# Editing a nanobody against a Hyphomicrobiales thioesterase domain-containing protein

Target, a thioesterase domain-containing protein from Hyphomicrobiales (possibly one domain of it): MGIVHGGWLLTFADYCLFVTARTASDPDEIVTISMNSEFVGMTFPSQRVEAKAEIVRAGRSLIFVRGLVSGLKGPILNFSGVAKVVPNKKISP

Starting nanobody, numbered sequentially like the target: QVQLVESGGGLVQAEGSLRLSCLVSGDVDDWYNIGWYRQAPGKQREFVARIDDDGTTDYADSVRGRFTISKDNSKKTLYLQMGSLQPEDTAVYYCRLVSDGVYWGQGTQVTVSS

Every structure and binding outcome here comes from computation rather than measurement.

## CDR1 and CDR2 near the target's arginines

The first candidate carries D30F and N33H in CDR1, and its predicted binding is impaired relative to the parent, meaning the best design so far. In the parent, binder D30 forms a salt bridge with target R57, and binder N33 only grazes target A24. The candidate has no reliable pose, so neither edit can be singled out, and both are dropped.

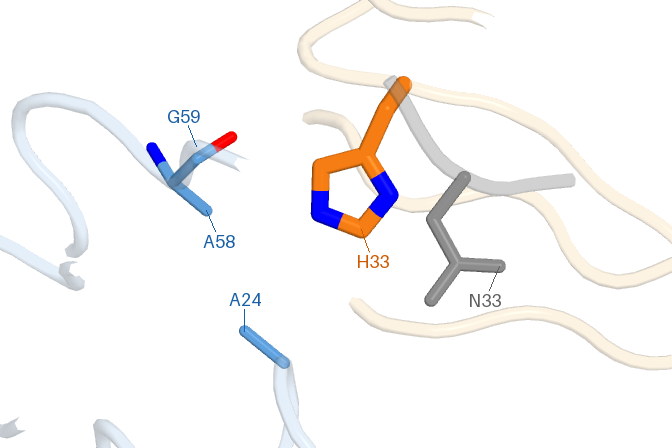
The N33H edit near target A24, A58 and G59, with the old side chain in gray, the new one in orange and target residues in blue. Here and below, any dashes link polar atoms that lie close in one sampled model; the discussion ignores those that don't recur across predictions.

D52F, in CDR2, leaves the binder's modelled hold on the target much tighter than the parent's. Binder D52 forms a salt bridge with target R60, whereas F52 packs against it. An aromatic ring can suit arginine's flat, charged end and long carbon chain, which may explain the gain. Elsewhere, binder T56 gains a hydrogen bond to R60, and binder F47 and D58 settle against target I91. Binder D30 loses its salt bridge, while D58 is no longer close to the like charge of target D28. This candidate becomes the parent.

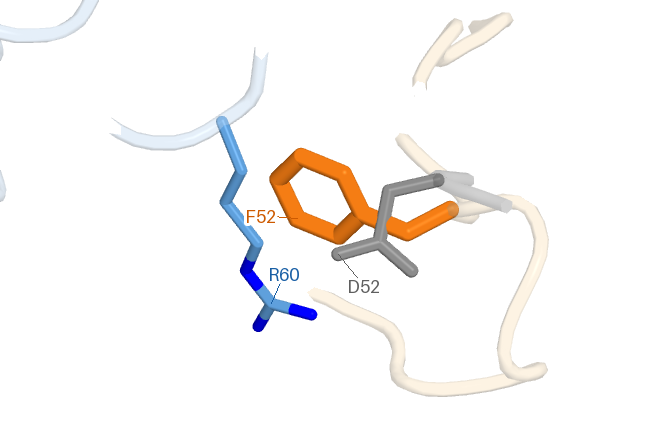
The D52F edit beside target R60.

For the D54W candidate, also in CDR2, we'd expect weaker binding than the parent's. Again packing replaces a salt bridge to target R60, but this time binder T56 loses its hydrogen bond to that arginine. With F52 already against R60, a polar partner may be worth more than a second ring. D54 stays.

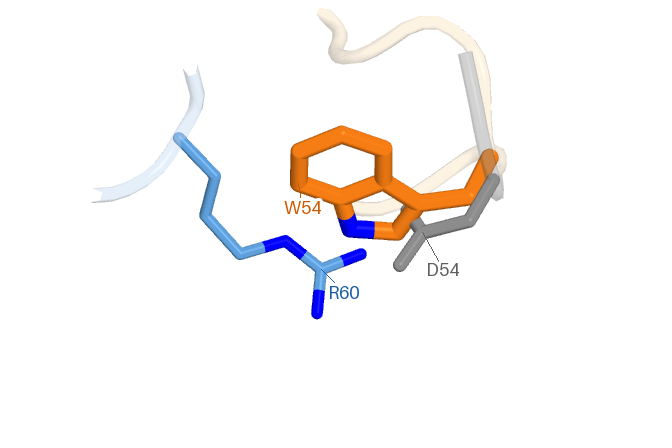
The D54W edit beside target R60.

## CDR2 and CDR3 at the target's strand and tail

Carrying T56A in CDR2 and D100P in CDR3, the binder is predicted to bind less well than the parent. A56 cannot make threonine's hydrogen bond to target R60. Binder D100 lightly touches I55 and V56 on a target strand, and P100 brushes only I55. The lost bond or proline's restricted backbone could be responsible, and the pair is discarded.

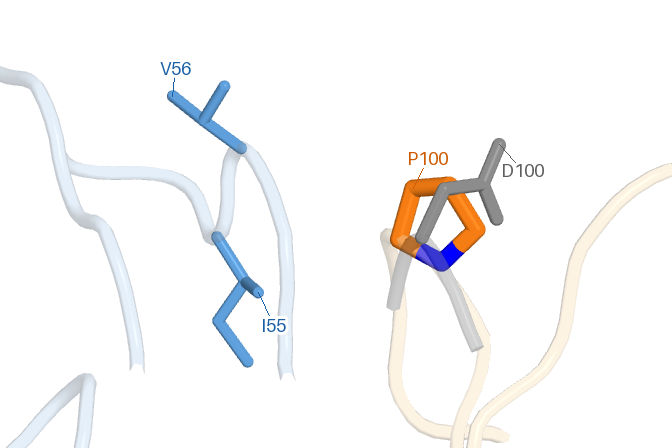
The D100P edit near target I55 and V56.

D58E, in CDR2, leaves the computed hold looser than the parent's. Binder D58 packs against I91 in the target's C-terminal tail, and the longer E58 reaches S92 as well. The contacts do not explain the decline, and D58 is kept.

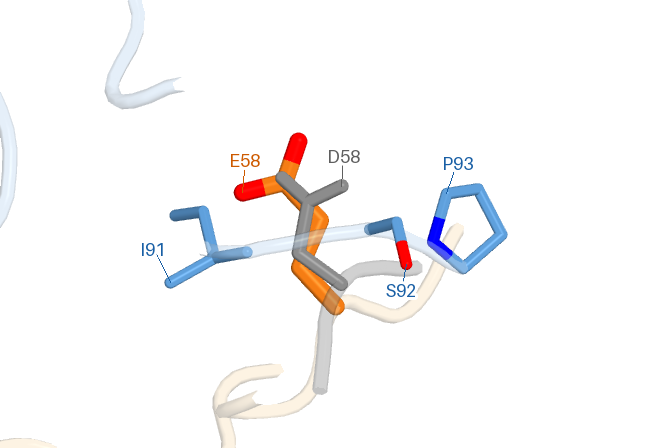
The D58E edit beside target I91, S92 and P93.

With T57P in CDR2 and G101Y in CDR3, we'd expect stronger binding than the parent's. Binder position 57 gives up its faint contact with target S92 and P93. Binder G101 only skims target I55, while Y101 supplies a ring that lies against target E54.

The pose also shifts. Binder Y32 gains packing on target I55 and R57 and a hydrogen bond to the backbone of V56. At the tail, binder F47 and D58 leave target I91, and binder Y59 loses a backbone hydrogen bond with target S92. A better fit along the strand plausibly outweighs these losses, though neither edit can claim the credit alone. Both enter the parent.

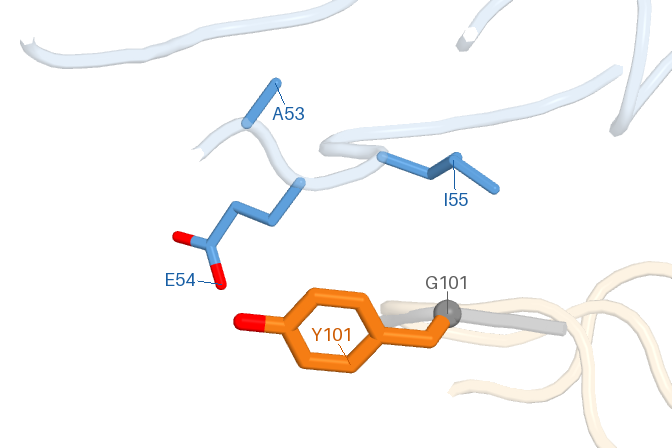
The G101Y edit near target A53, E54 and I55, with the old binder laid onto the new pose.

## The CDRs around the target's strand, helix and loops

Carrying Y32M in CDR1 and R50Q in CDR2, the binder is greatly impaired in predicted binding against the parent. Binder Y32 covers target I55 through A58. Binder R50 forms a salt bridge with target D28 and hydrogen bonds to the backbone of S25 and D26. The edits remove a ring and a well-connected positive charge together, and no dependable pose emerges. Neither is kept.

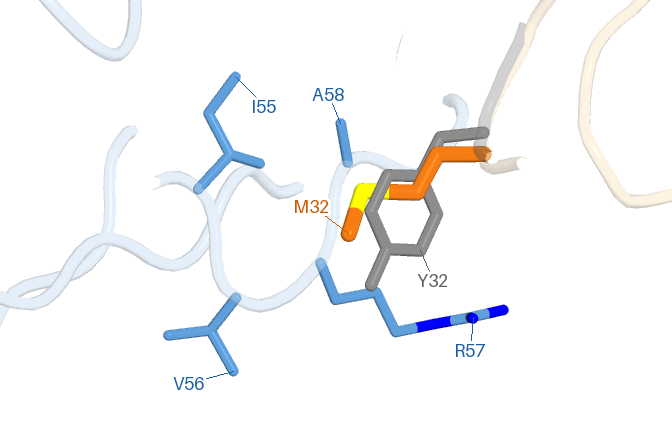
The Y32M edit beside target I55, V56, R57 and A58.

F52Y and D54R, both in CDR2, leave the modelled hold far looser than the parent's. In the parent, F52 packs on target R60 and D54 pairs with its charge. Placing another arginine there could cause repulsion, but the candidate's pose is too uncertain to tell, and tyrosine's added hydroxyl may also matter. The parent stands.

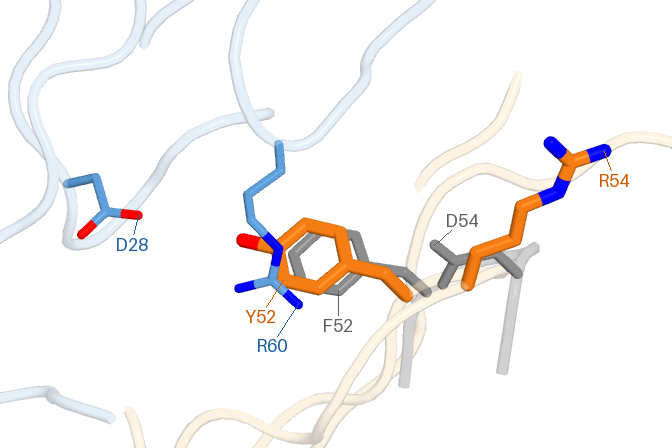
The F52Y and D54R edits near target D28 and R60.

For the S99N candidate, in CDR3, we'd expect much weaker binding than the parent's. Binder S99 hardly touches target I55, yet with asparagine the complex cannot be placed with confidence. The contacts offer no explanation, although the small serine may help shape the loop. It is retained.

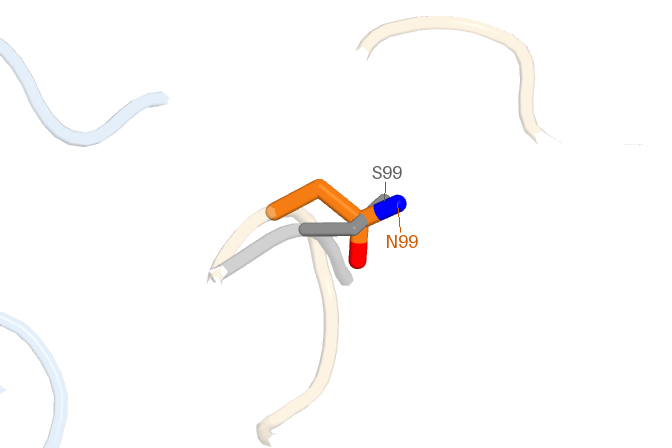
The S99N edit, with the candidate laid onto the parent's pose and no target residue close enough to draw.

Carrying V102S in CDR3, the binder is predicted to bind far less well than the parent. Binder V102 packs against T23 on a target helix, which the smaller, polar serine scarcely reaches. Binder Y37 also loses packing and a hydrogen bond with target D26, while binder R96 gains a salt bridge to it. Valine's nonpolar bulk seems to help seat this part of the interface, and it stays.

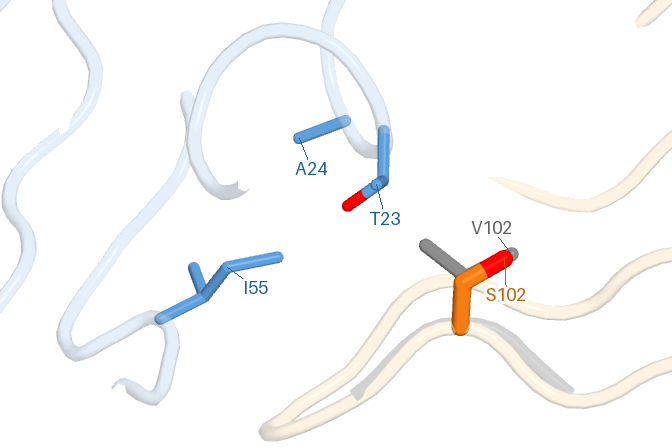
The V102S edit near target T23, A24 and I55.

## CDR1 against the target's strand

Y32K leaves the predicted hold about where the parent has it. Binder K32 packs on target R57 and A58 and hydrogen bonds to the backbone of I55 and V56, perhaps compensating for the packing that tyrosine offers on those two. Since position 32 can do without a ring, R50Q becomes the likelier cause of the earlier loss with Y32M, though methionine is untested alone. The parent is unchanged.

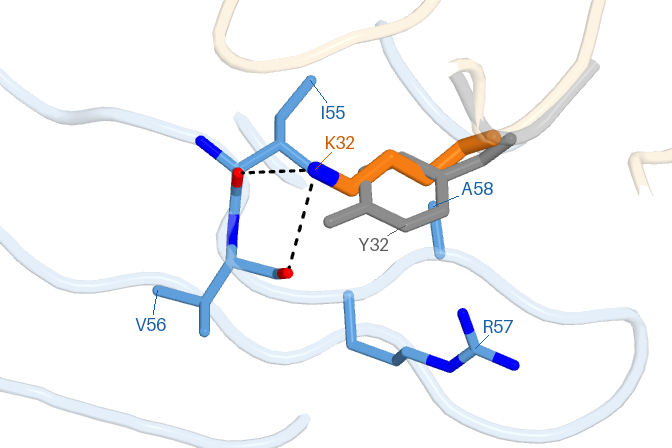
The Y32K edit beside target I55, V56, R57 and A58.

For the Y32F candidate, we'd expect stronger binding than the parent's. Binder F32 keeps the packing across target I55 through A58 but, lacking the hydroxyl, makes no hydrogen bond to V56. That bond appears dispensable, and a plain ring may fit this largely nonpolar stretch better. The gain comes even though binder Y37 loses packing on target D26 and binder D58 nears the like charge of target D28. F32 is carried forward.

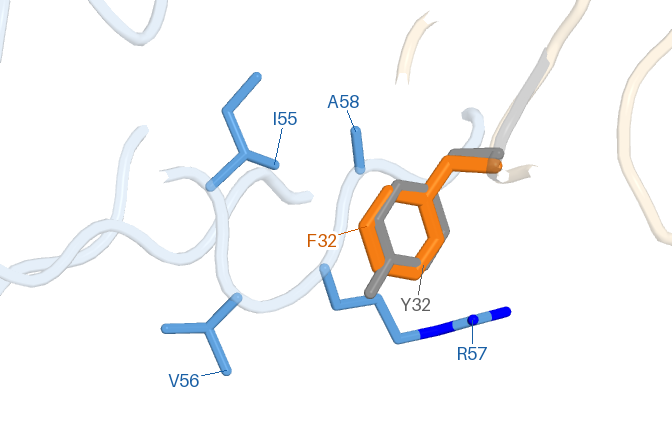
The Y32F edit beside target I55, V56, R57 and A58.

## CDR2 and its neighboring loops, from tail to strand

Carrying T56A and Y59N in CDR2, the binder is improved in predicted binding over the parent. A56 gives up threonine's hydrogen bond and packing with target R60. Binder Y59 has no lasting target contact, whereas N59 makes a backbone-to-backbone hydrogen bond with target S92. The framework joins in: binder F47 regains target I91, D61 bonds backbone to backbone with target K90, and R64 hydrogen bonds to S92. Binder D58 also escapes the charge of target D28.

Recovering the tail probably drives the gain, though the two edits are not separated. T56A has now appeared in both a losing and a winning pair, so the earlier loss says little about it alone. Both edits join the parent.

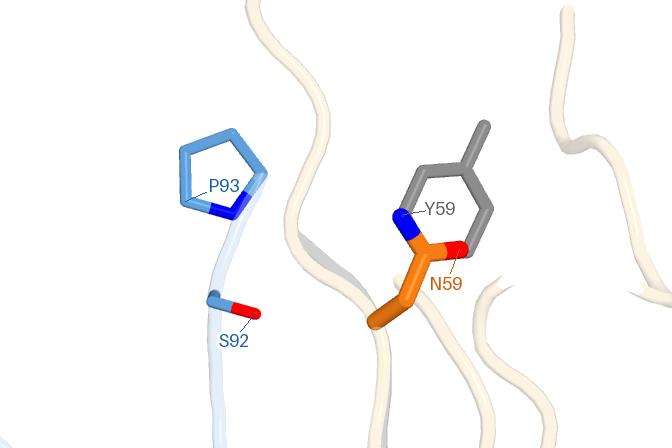
The Y59N edit beside target S92 and P93.

A56S and D58E, in CDR2, leave the computed hold much as it is in the parent. Like alanine, binder S56 only brushes target R60. Binder E58 preserves aspartate's salt bridge to R60 and packing on target I91, but sits near the negative target D28. With no clear benefit, neither edit is adopted.

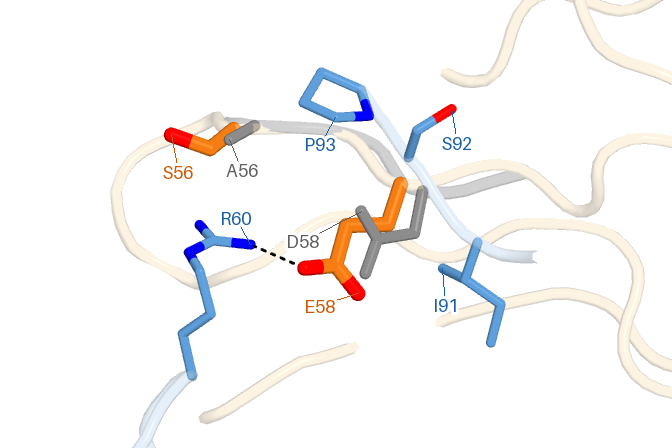
The D58E and A56S edits near target R60, I91, S92 and P93.

With F32A in CDR1 and D53Q in CDR2, we'd expect far weaker binding than the parent's. A32 loses steady contact with the target strand, and Q53 trades a salt bridge to target R57 for a glancing touch. Binder N33 gains a hydrogen bond to the backbone of target A58, and binder F52 packs on target G59, but these seem poor compensation. Either edit could dominate the loss, and both are rejected.

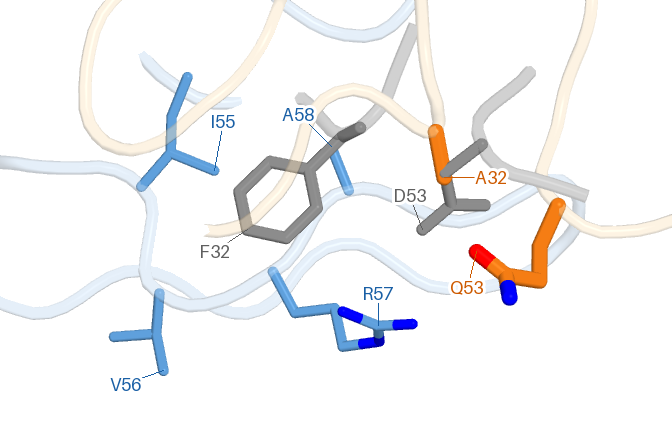
The F32A and D53Q edits near target I55, V56, R57 and A58.

Carrying D100S in CDR3, the binder is essentially unchanged from the parent in predicted binding. Serine removes a negative charge near target E54 and keeps the backbone-to-backbone hydrogen bond with target I55. The backbone may therefore matter more here than the side chain. D100 remains.

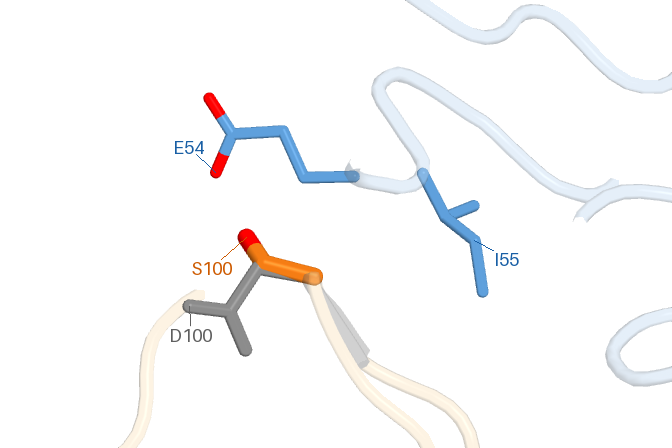
The D100S edit beside target E54 and I55.

D58N in CDR2 and Y101F in CDR3 leave the modelled hold about level with the parent's. N58 still packs on target I91 but loses the salt bridge to target R60. F101 only grazes target A53 through I55, where tyrosine packs on E54. Binder R64 gains a hydrogen bond to the backbone of target P93, which might offset these losses. The parent is retained.

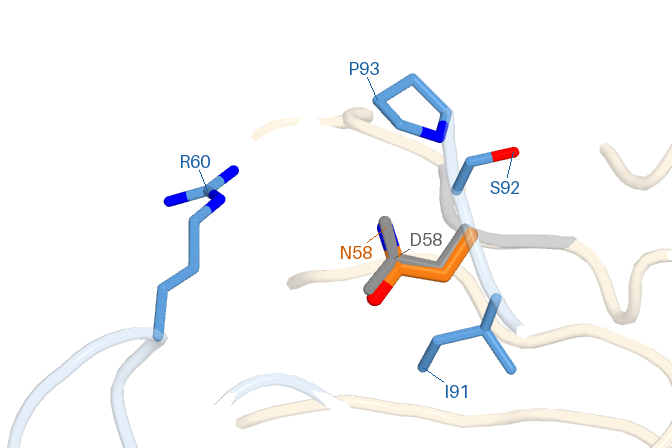
The D58N edit near target R60, I91, S92 and P93.

## What the target wants from a binder

The best design carries Y32F, D52F, T56A, T57P, Y59N and G101Y. It has a confidently modelled interface and is predicted to bind far better than the starting nanobody.

Final sequence: QVQLVESGGGLVQAEGSLRLSCLVSGDVDDWFNIGWYRQAPGKQREFVARIFDDGAPDNADSVRGRFTISKDNSKKTLYLQMGSLQPEDTAVYYCRLVSDYVYWGQGTQVTVSS

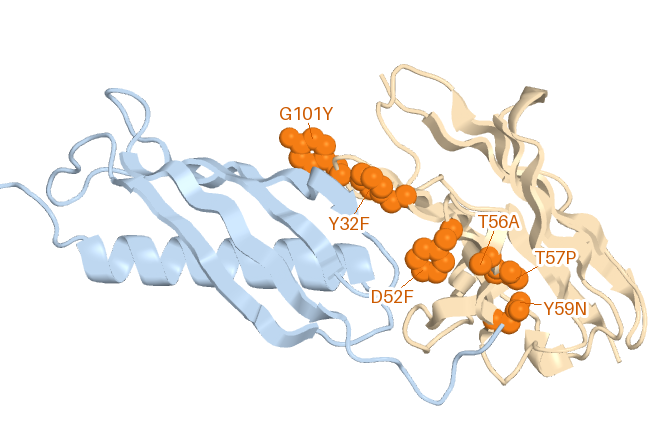
The whole final complex, with the target in pale blue, the binder in pale orange and side chains that differ from the start as orange spheres.

The predictions favor phenylalanine at two binder positions, each supported by a single edit: 32, across target I55 through A58, and 52, against target R60. Along the same target strand, the best design uses a ring at 101 against E54, the backbone of 100 against I55, and acidic D53 against R57.

At the target's helix and adjoining loop, the predictions favor nonpolar V102 on T23 and, less directly, positive R50 opposite D28. Binder Y37, F47, R96 and V98 complete that patch. The target's tail, K90 through S92, is held by packing from binder F47 and D58 and by hydrogen bonds from N59, D61 and R64, two of them between backbones.

The predictions argue against tryptophan in place of D54, asparagine in place of the small S99, and serine in place of V102, while glutamate at 58 offers no advantage. They also disfavor R50Q, D53Q, D54R, F32A and D100P, though less certainly, because each is seen only alongside another edit.